# Editing a minibinder against an Arthrobacter ASCH domain-containing protein

This site on an ASCH domain-containing protein from an unclassified Arthrobacter mixes acidic side chains with leucines, aromatic rings and exposed backbone. A binder has to cover the nonpolar surface while compensating any polar groups it separates from water.

Target sequence: MSELPELNLEAAEKMWLAYLSARSIAPEDAPGYVVECYGDSAELADELLHEVMYGTKRATSSLAKEYKQHGEPEPKAGDRWIVCDGSGEPRIIQRVVSVQRSSFFDVPAEFAAAEGEGDLSLEYWRRVHNEFWTRTQAELGCEWSPEQTTQPGEELLLERDEICWPPEFADSSSS

Starting minibinder, 80 residues: GARLLYVYINEENQLVIGYAGRNRDGRDVELEVRIFRSIRAGLIKVEVYADGRPVRASRFKTRDDALDWVEYRVLPEELQ

Co-folded model of the target and the binder:
């Protein structure tokens, strides 16, 4: 099958160094960064990145248990992502602002809107995420429902992000 | 070519593979390959480090495709 485009790490490092310099972040205080695309295709990567750069997407949600199921550390405040477009070229740096645990039923309407999907409503958010996690959990051989998210270890992670680079796209955070 | 140095699973559940060889300049180099699932992408990710510096990265739907990319693209392209 066709592979996704390789990520341009040289360009990503150049962007990172420019960011550190512009923000007066000393090398010893610099966090690490991860280079990534949104989505699982070149087309979806372009679409989701567009929603971040030109739309209102500033949040994402995930099941906490999927990090454990896949052996990946949970996101934490201060994490930096260099986000590439569908060609593997870096376009922005995002910073994780906060990560909160929540049940499916306690997700605030403003978070659903910040995830930037569909009509931005909580009703839409609930329907599509119920369908999504039912499917991702079924792929792992698990029966899943929103009610499970009220139990310890089964919660959602509600991640809020901001664009911190380049300057023309950067959000006005706690300046 | 490439000489296998080590294979293990680290504490972050990543498959880590070390290779020794000579780069295209004829200098000795160690490549470290890390293969893991990325939740944000929903894909298998490969990161390749040469003497500790990240040099290659890509994503794949399966671990087999990731391993094929390392064997048939990364190693021949980075090592003599």

All structures and binding changes come from a computational assessment of predicted interfaces, not from measurement. Each mutant is built on, and compared with, the best design so far, called the parent. Edits are always in the binder.

## Strand pairing and neighboring side chains

The first mutant changes arginine 56 to threonine in strand 5, where the arginine forms a salt bridge with target Glu6. Engagement with the target likely fades. Thr56 hydrogen-bonds to target Glu6 and the Leu7 backbone, and binder Arg73 picks up a salt bridge to that glutamate, but these apparently cannot replace the original charge pair.

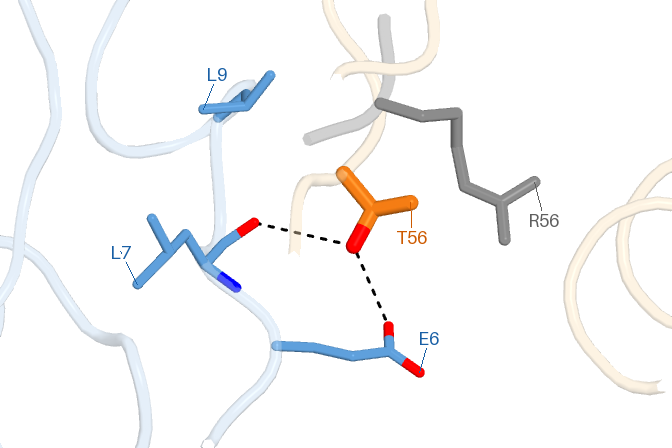
Arginine 56 to threonine near target Glu6, Leu7 and Leu9, with the old side chain gray, the new one orange and target residues blue. Throughout, dashed lines are the polar contacts of just the one model drawn; some don't hold up in repeat predictions, and the text doesn't count them.

Serine 38 to alanine edits a strand 3 residue that hydrogen-bonds to target Glu36. Carrying it, the binder is predicted to bind better than the parent, and the edit is kept. Ala38 only grazes that glutamate, while binder Arg40 gains contact with target Thr60. The serine's hydrogen bond may not have repaid the cost of desolvating its hydroxyl.

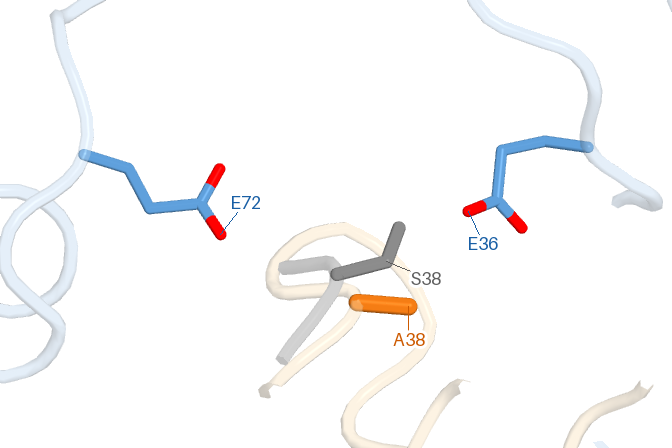
Serine 38 to alanine, with target Glu36 and Glu72.

Alanine 57 to proline alters a strand 5 residue that pairs backbone to backbone with target Leu7 and rests against Leu7 and Leu9. Predicted binding after this edit is sharply reduced. No reliable pose emerges. Proline lacks an amide hydrogen and restricts the backbone, so it probably disrupts the pairing.

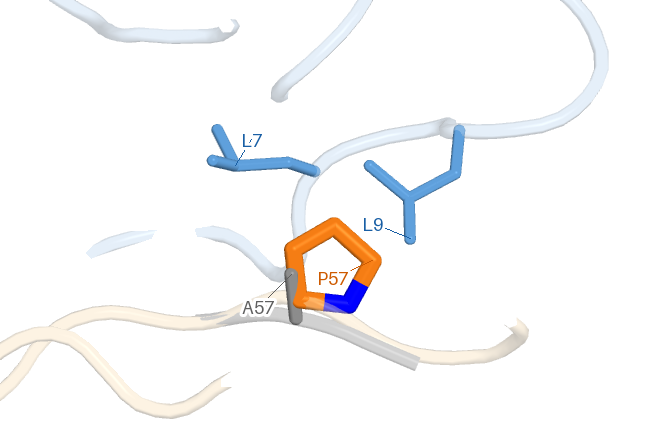
Alanine 57 to proline, laid onto the parent's pose, with target Leu7 and Leu9.

The next mutant combines asparagine 13 to methionine, at the fringe of target Gln69, His70 and Gly71, with alanine 57 to glycine, against the two target leucines. It is predicted to be affinity-lowering. Met13 settles against target His70 and Gly71, while Gly57 keeps the backbone hydrogen bond but loses the leucine packing. That loss and glycine's flexibility are plausible causes, although the edits are not separated.

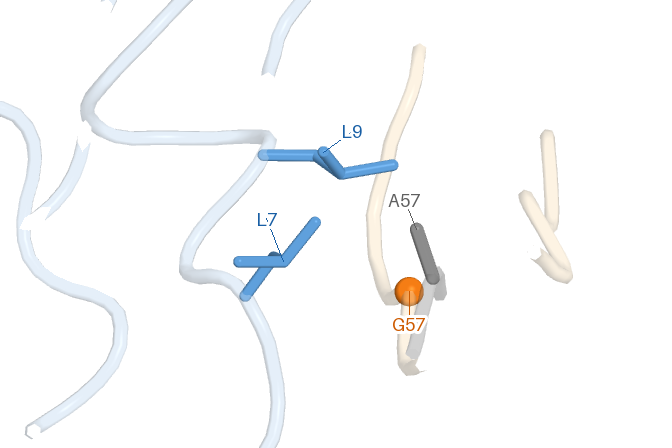
Alanine 57 to glycine, with target Leu7 and Leu9.

Phenylalanine 60 to leucine changes a strand 5 residue with no persistent target contact. Under this edit, the interface is expected to become much weaker. Leu60 also lacks a steady partner, and binder Arg40 loses its packing against target Thr60. The contacts do not explain so large an effect; the ring may support the binder's own fold.

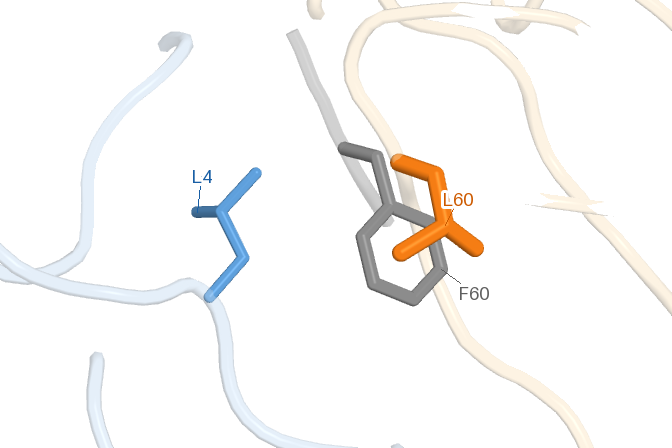
Phenylalanine 60 to leucine, with target Leu4.

## The binder's loops and strand 5

Alanine 41 to glycine edits a loop residue that brushes target Gly39, Asp40 and Phe132. It makes for a worse binder in the prediction. Gly41 keeps those light contacts, but a salt bridge that the parent makes between binder Arg37 and target Glu139 disappears. A more flexible loop may position its neighbors less well.

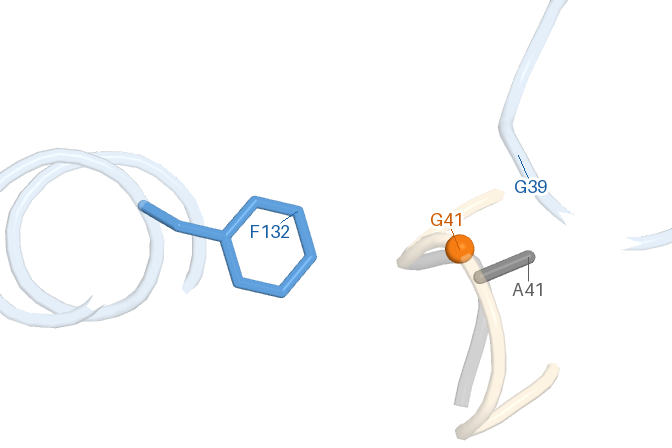
Alanine 41 to glycine, with target Gly39 and Phe132.

Serine 58 to tryptophan comes together with arginine 59 to aspartate. Ser58 lies against target Glu6, while Arg59 touches target Leu4, forms a salt bridge with Glu36 and hydrogen-bonds to the Cys37 and Gly39 backbone. This mutant's engagement likely fades sharply. Trp58 adds packing and backbone hydrogen bonds at target Leu4 and Pro5, but Asp59 loses nearly all the arginine's contacts. Charge reversal beside target Glu36 is the likelier cause, though neither edit is tested alone.

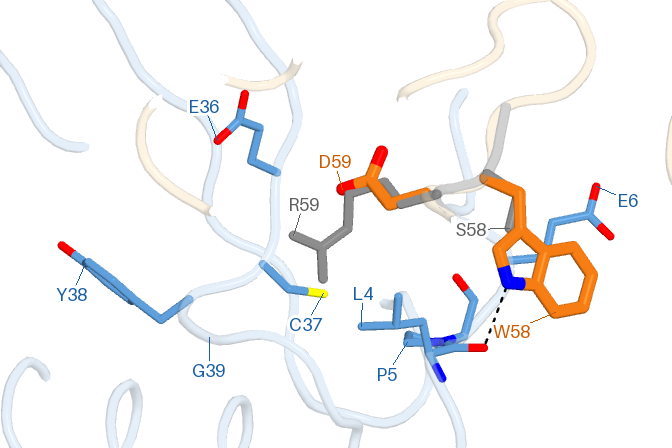
Serine 58 to tryptophan and arginine 59 to aspartate, with target Leu4 to Glu6 and Glu36 to Gly39.

Glutamate 12 to aspartate shortens a loop side chain that skims target His70 and Gly71. Carrying it, the binder is expected to bind like the parent, which is retained. Asp12 stays peripheral and keeps the same charge, which probably accounts for the similarity.

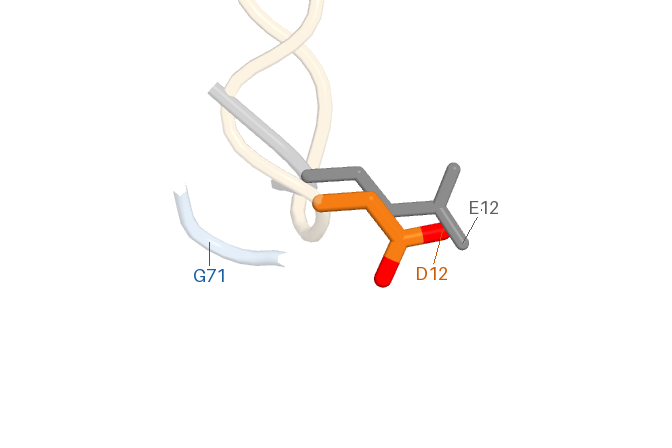
Glutamate 12 to aspartate, with target Gly71.

Arginine 56 to glutamate returns to the salt bridge partner of target Glu6. Modelled binding after this edit is greatly reduced. The mutant has no dependable pose. Repulsion between the two carboxylates would explain why glutamate fares worse than neutral threonine.

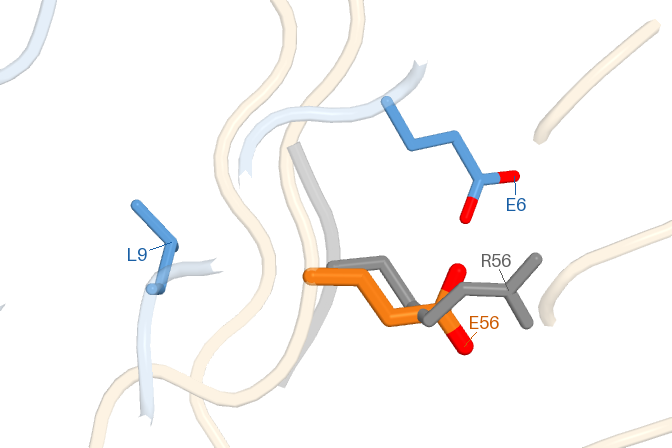
Arginine 56 to glutamate, with target Glu6 and Leu9.

Alanine 57 to glutamine lengthens the side chain facing target Leu7 and Leu9. The mutant is computed to be affinity-preserving and is not carried forward. Gln57 retains the backbone hydrogen bond and both leucine contacts. The position seems to need an ordinary backbone and some side chain for packing, with latitude in size.

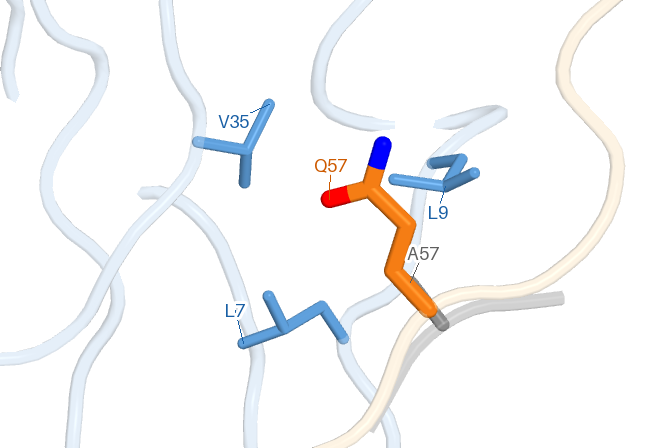
Alanine 57 to glutamine, with target Leu7, Leu9 and Val35.

Leucine 43 to serine is paired with proline 54 to glutamate. Leu43, in strand 4, sits against target Leu4 and Asp40, while Pro54 scarcely reaches target Leu9. Under these edits, the interface is predicted to weaken. Glu54 now contacts target Leu9, but Ser43 retains only target Asp40. Lost hydrophobic packing, added negative charge or both may be responsible.

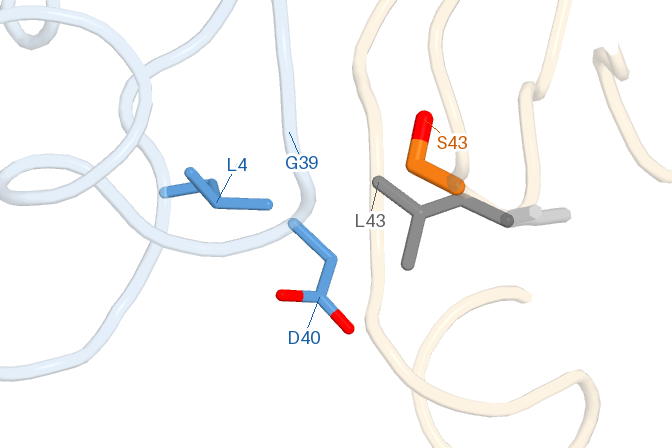
Leucine 43 to serine, with target Leu4, Gly39 and Asp40.

## The surface around target His70

Isoleucine 39 to arginine replaces a loop residue nestled among target Glu66, Tyr67, His70 and Glu72. The edit is expected to make for a worse binder. Arg39 holds only target Tyr67 and forms no salt bridge with either glutamate. This patch seems to prefer a compact nonpolar side chain despite its nearby acids.

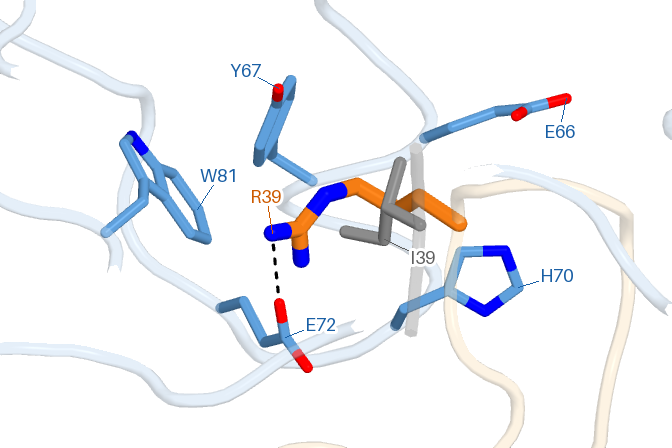
Isoleucine 39 to arginine, with target Glu66, Tyr67, His70, Glu72 and Trp81.

Glutamate 12 to alanine accompanies arginine 37 to lysine. Glu12 lies just within reach of target His70 and Gly71, while Arg37, in strand 3, contacts target His70 and pairs with Glu139. Engagement likely intensifies, and this mutant becomes the parent. Lys37 keeps both interactions and Ala12 stays peripheral, so the contacts offer no clear explanation. Removing a negative charge near an acidic surface may help, but neither edit can be credited alone.

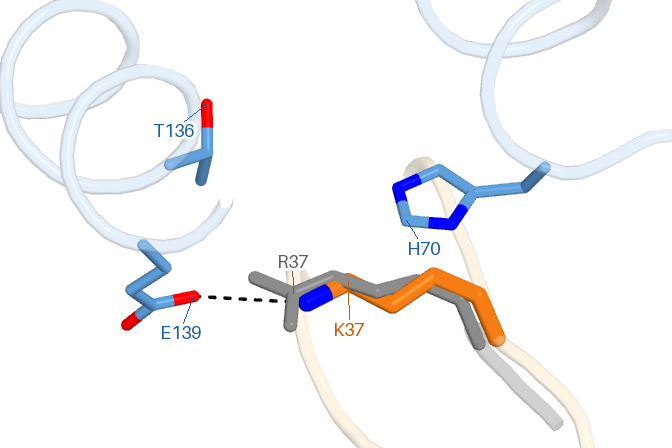
Arginine 37 to lysine, with target His70, Thr136 and Glu139.

Asparagine 13 to histidine is combined with isoleucine 39 to glutamine. Both original residues now lean on target His70, and Ile39 also meets target Glu66 and Tyr67. Carrying both edits, the binder is predicted to bind far worse than the parent. His13 has no lasting contact, and Gln39 touches target Tyr67 and Glu72, so both leave the target histidine. This fits a nonpolar preference at position 39, although the edit at 13 may contribute.

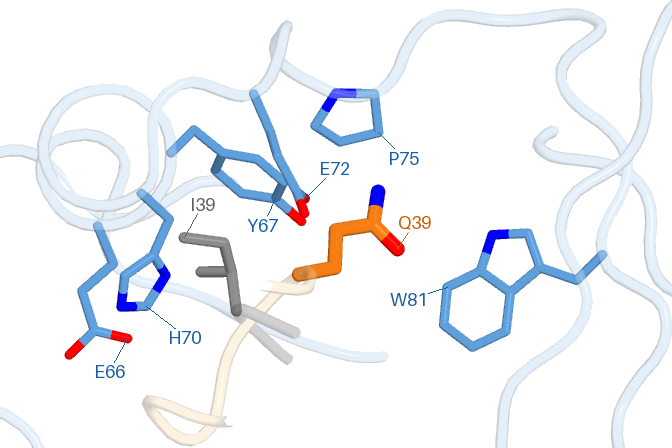
Isoleucine 39 to glutamine, with target Glu66, Tyr67, His70 and Glu72.

## Strands 4 and 5 along the target's N-terminal segment

Lysine 45 to arginine comes with arginine 56 to aspartate. Lys45 bonds to the target's Val35 backbone and Glu36 carboxylate, and Arg56 pairs with target Glu6. Computed binding after these edits is severely reduced. No trustworthy pose is found. The resemblance to glutamate at position 56 suggests charge repulsion again, leaving the effect of Arg45 unknown.

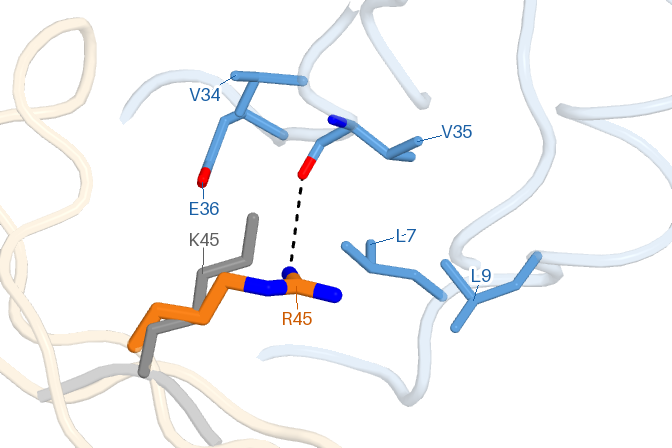
Lysine 45 to arginine, with target Val34, Val35 and Glu36.

Serine 58 to lysine edits a residue that touches target Glu6 and, in this parent, hydrogen-bonds to the target's Pro5 backbone. The mutant is predicted to be affinity-enhancing and becomes the parent. Lys58 gives up that bond and lies along both residues, while binder Arg59 regains hydrogen bonds to the backbone of target Cys37 and Gly39. A long, positive side chain probably suits this acidic stretch.

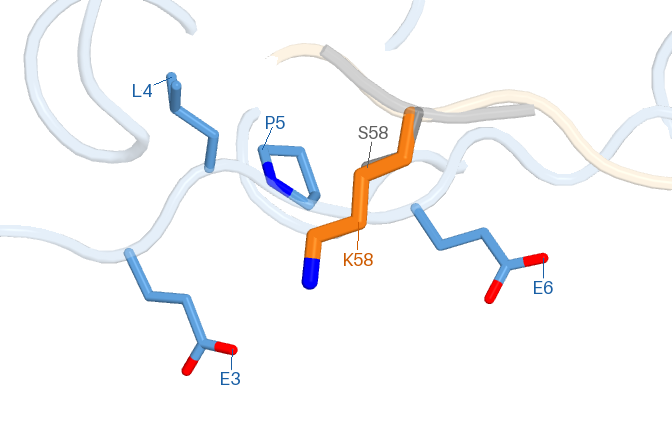
Serine 58 to lysine, with target Glu3, Leu4, Pro5 and Glu6.

Valine 55 to glutamine changes a strand 5 residue in glancing contact with target Leu9. Under this edit, the modelled interface becomes weaker, and the parent stands. Gln55 adds backbone pairing with target Leu9 and Glu10, but binder Lys37, Ile39 and Arg40 lose interactions with target Glu139, Glu66 and Thr60, respectively. Extending one edge of the interface may pull the other out of place.

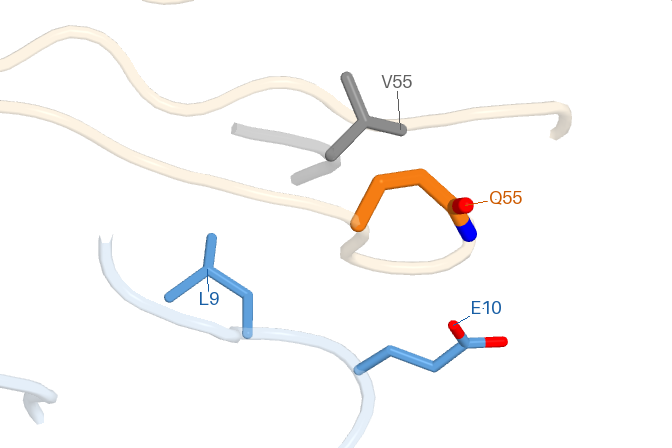
Valine 55 to glutamine, with target Leu9 and Glu10.

## The whole interface

The best design carries glutamate 12 to alanine, arginine 37 to lysine, serine 38 to alanine and serine 58 to lysine. It is predicted to bind far better than the starting design, with a confidently modelled interface.

Final sequence: GARLLYVYINEANQLVIGYAGRNRDGRDVELEVRIFKAIRAGLIKVEVYADGRPVRAKRFKTRDDALDWVEYRVLPEELQ

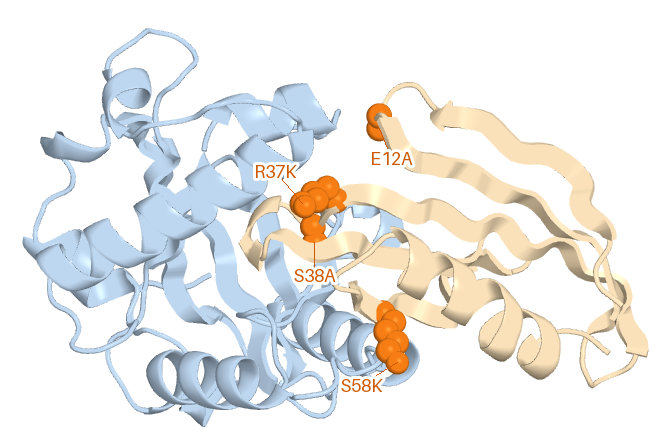
The final complex, with the target pale blue, the binder pale orange and side chains that differ from the start as orange spheres.

The predictions favor a binder that meets the target's acids with positive side chains: Arg56 and Lys58 at target Glu6, Lys45 and Arg59 at target Glu36, Lys37 at target Glu139, and Arg40 at target Glu159. They also favor backbone pairing with target Leu7 through position 57, where alanine or glutamine serves. Nonpolar packing comes from Ile39 against target Tyr67 and His70 and from Leu43 against target Leu4. Alanine is preferred at binder positions 38 and 41, and phenylalanine at 60, despite little direct contact.

They disfavor acids or threonine at binder position 56, proline at 57, glycine at 41, arginine at 39 and leucine at 60. Evidence against glycine at 57, aspartate at 59, serine at 43 and glutamine at 39 comes only from paired edits. Extra hydrogen bonds, as with glutamine at 55, are not favored when they come with losses across the rest of the interface.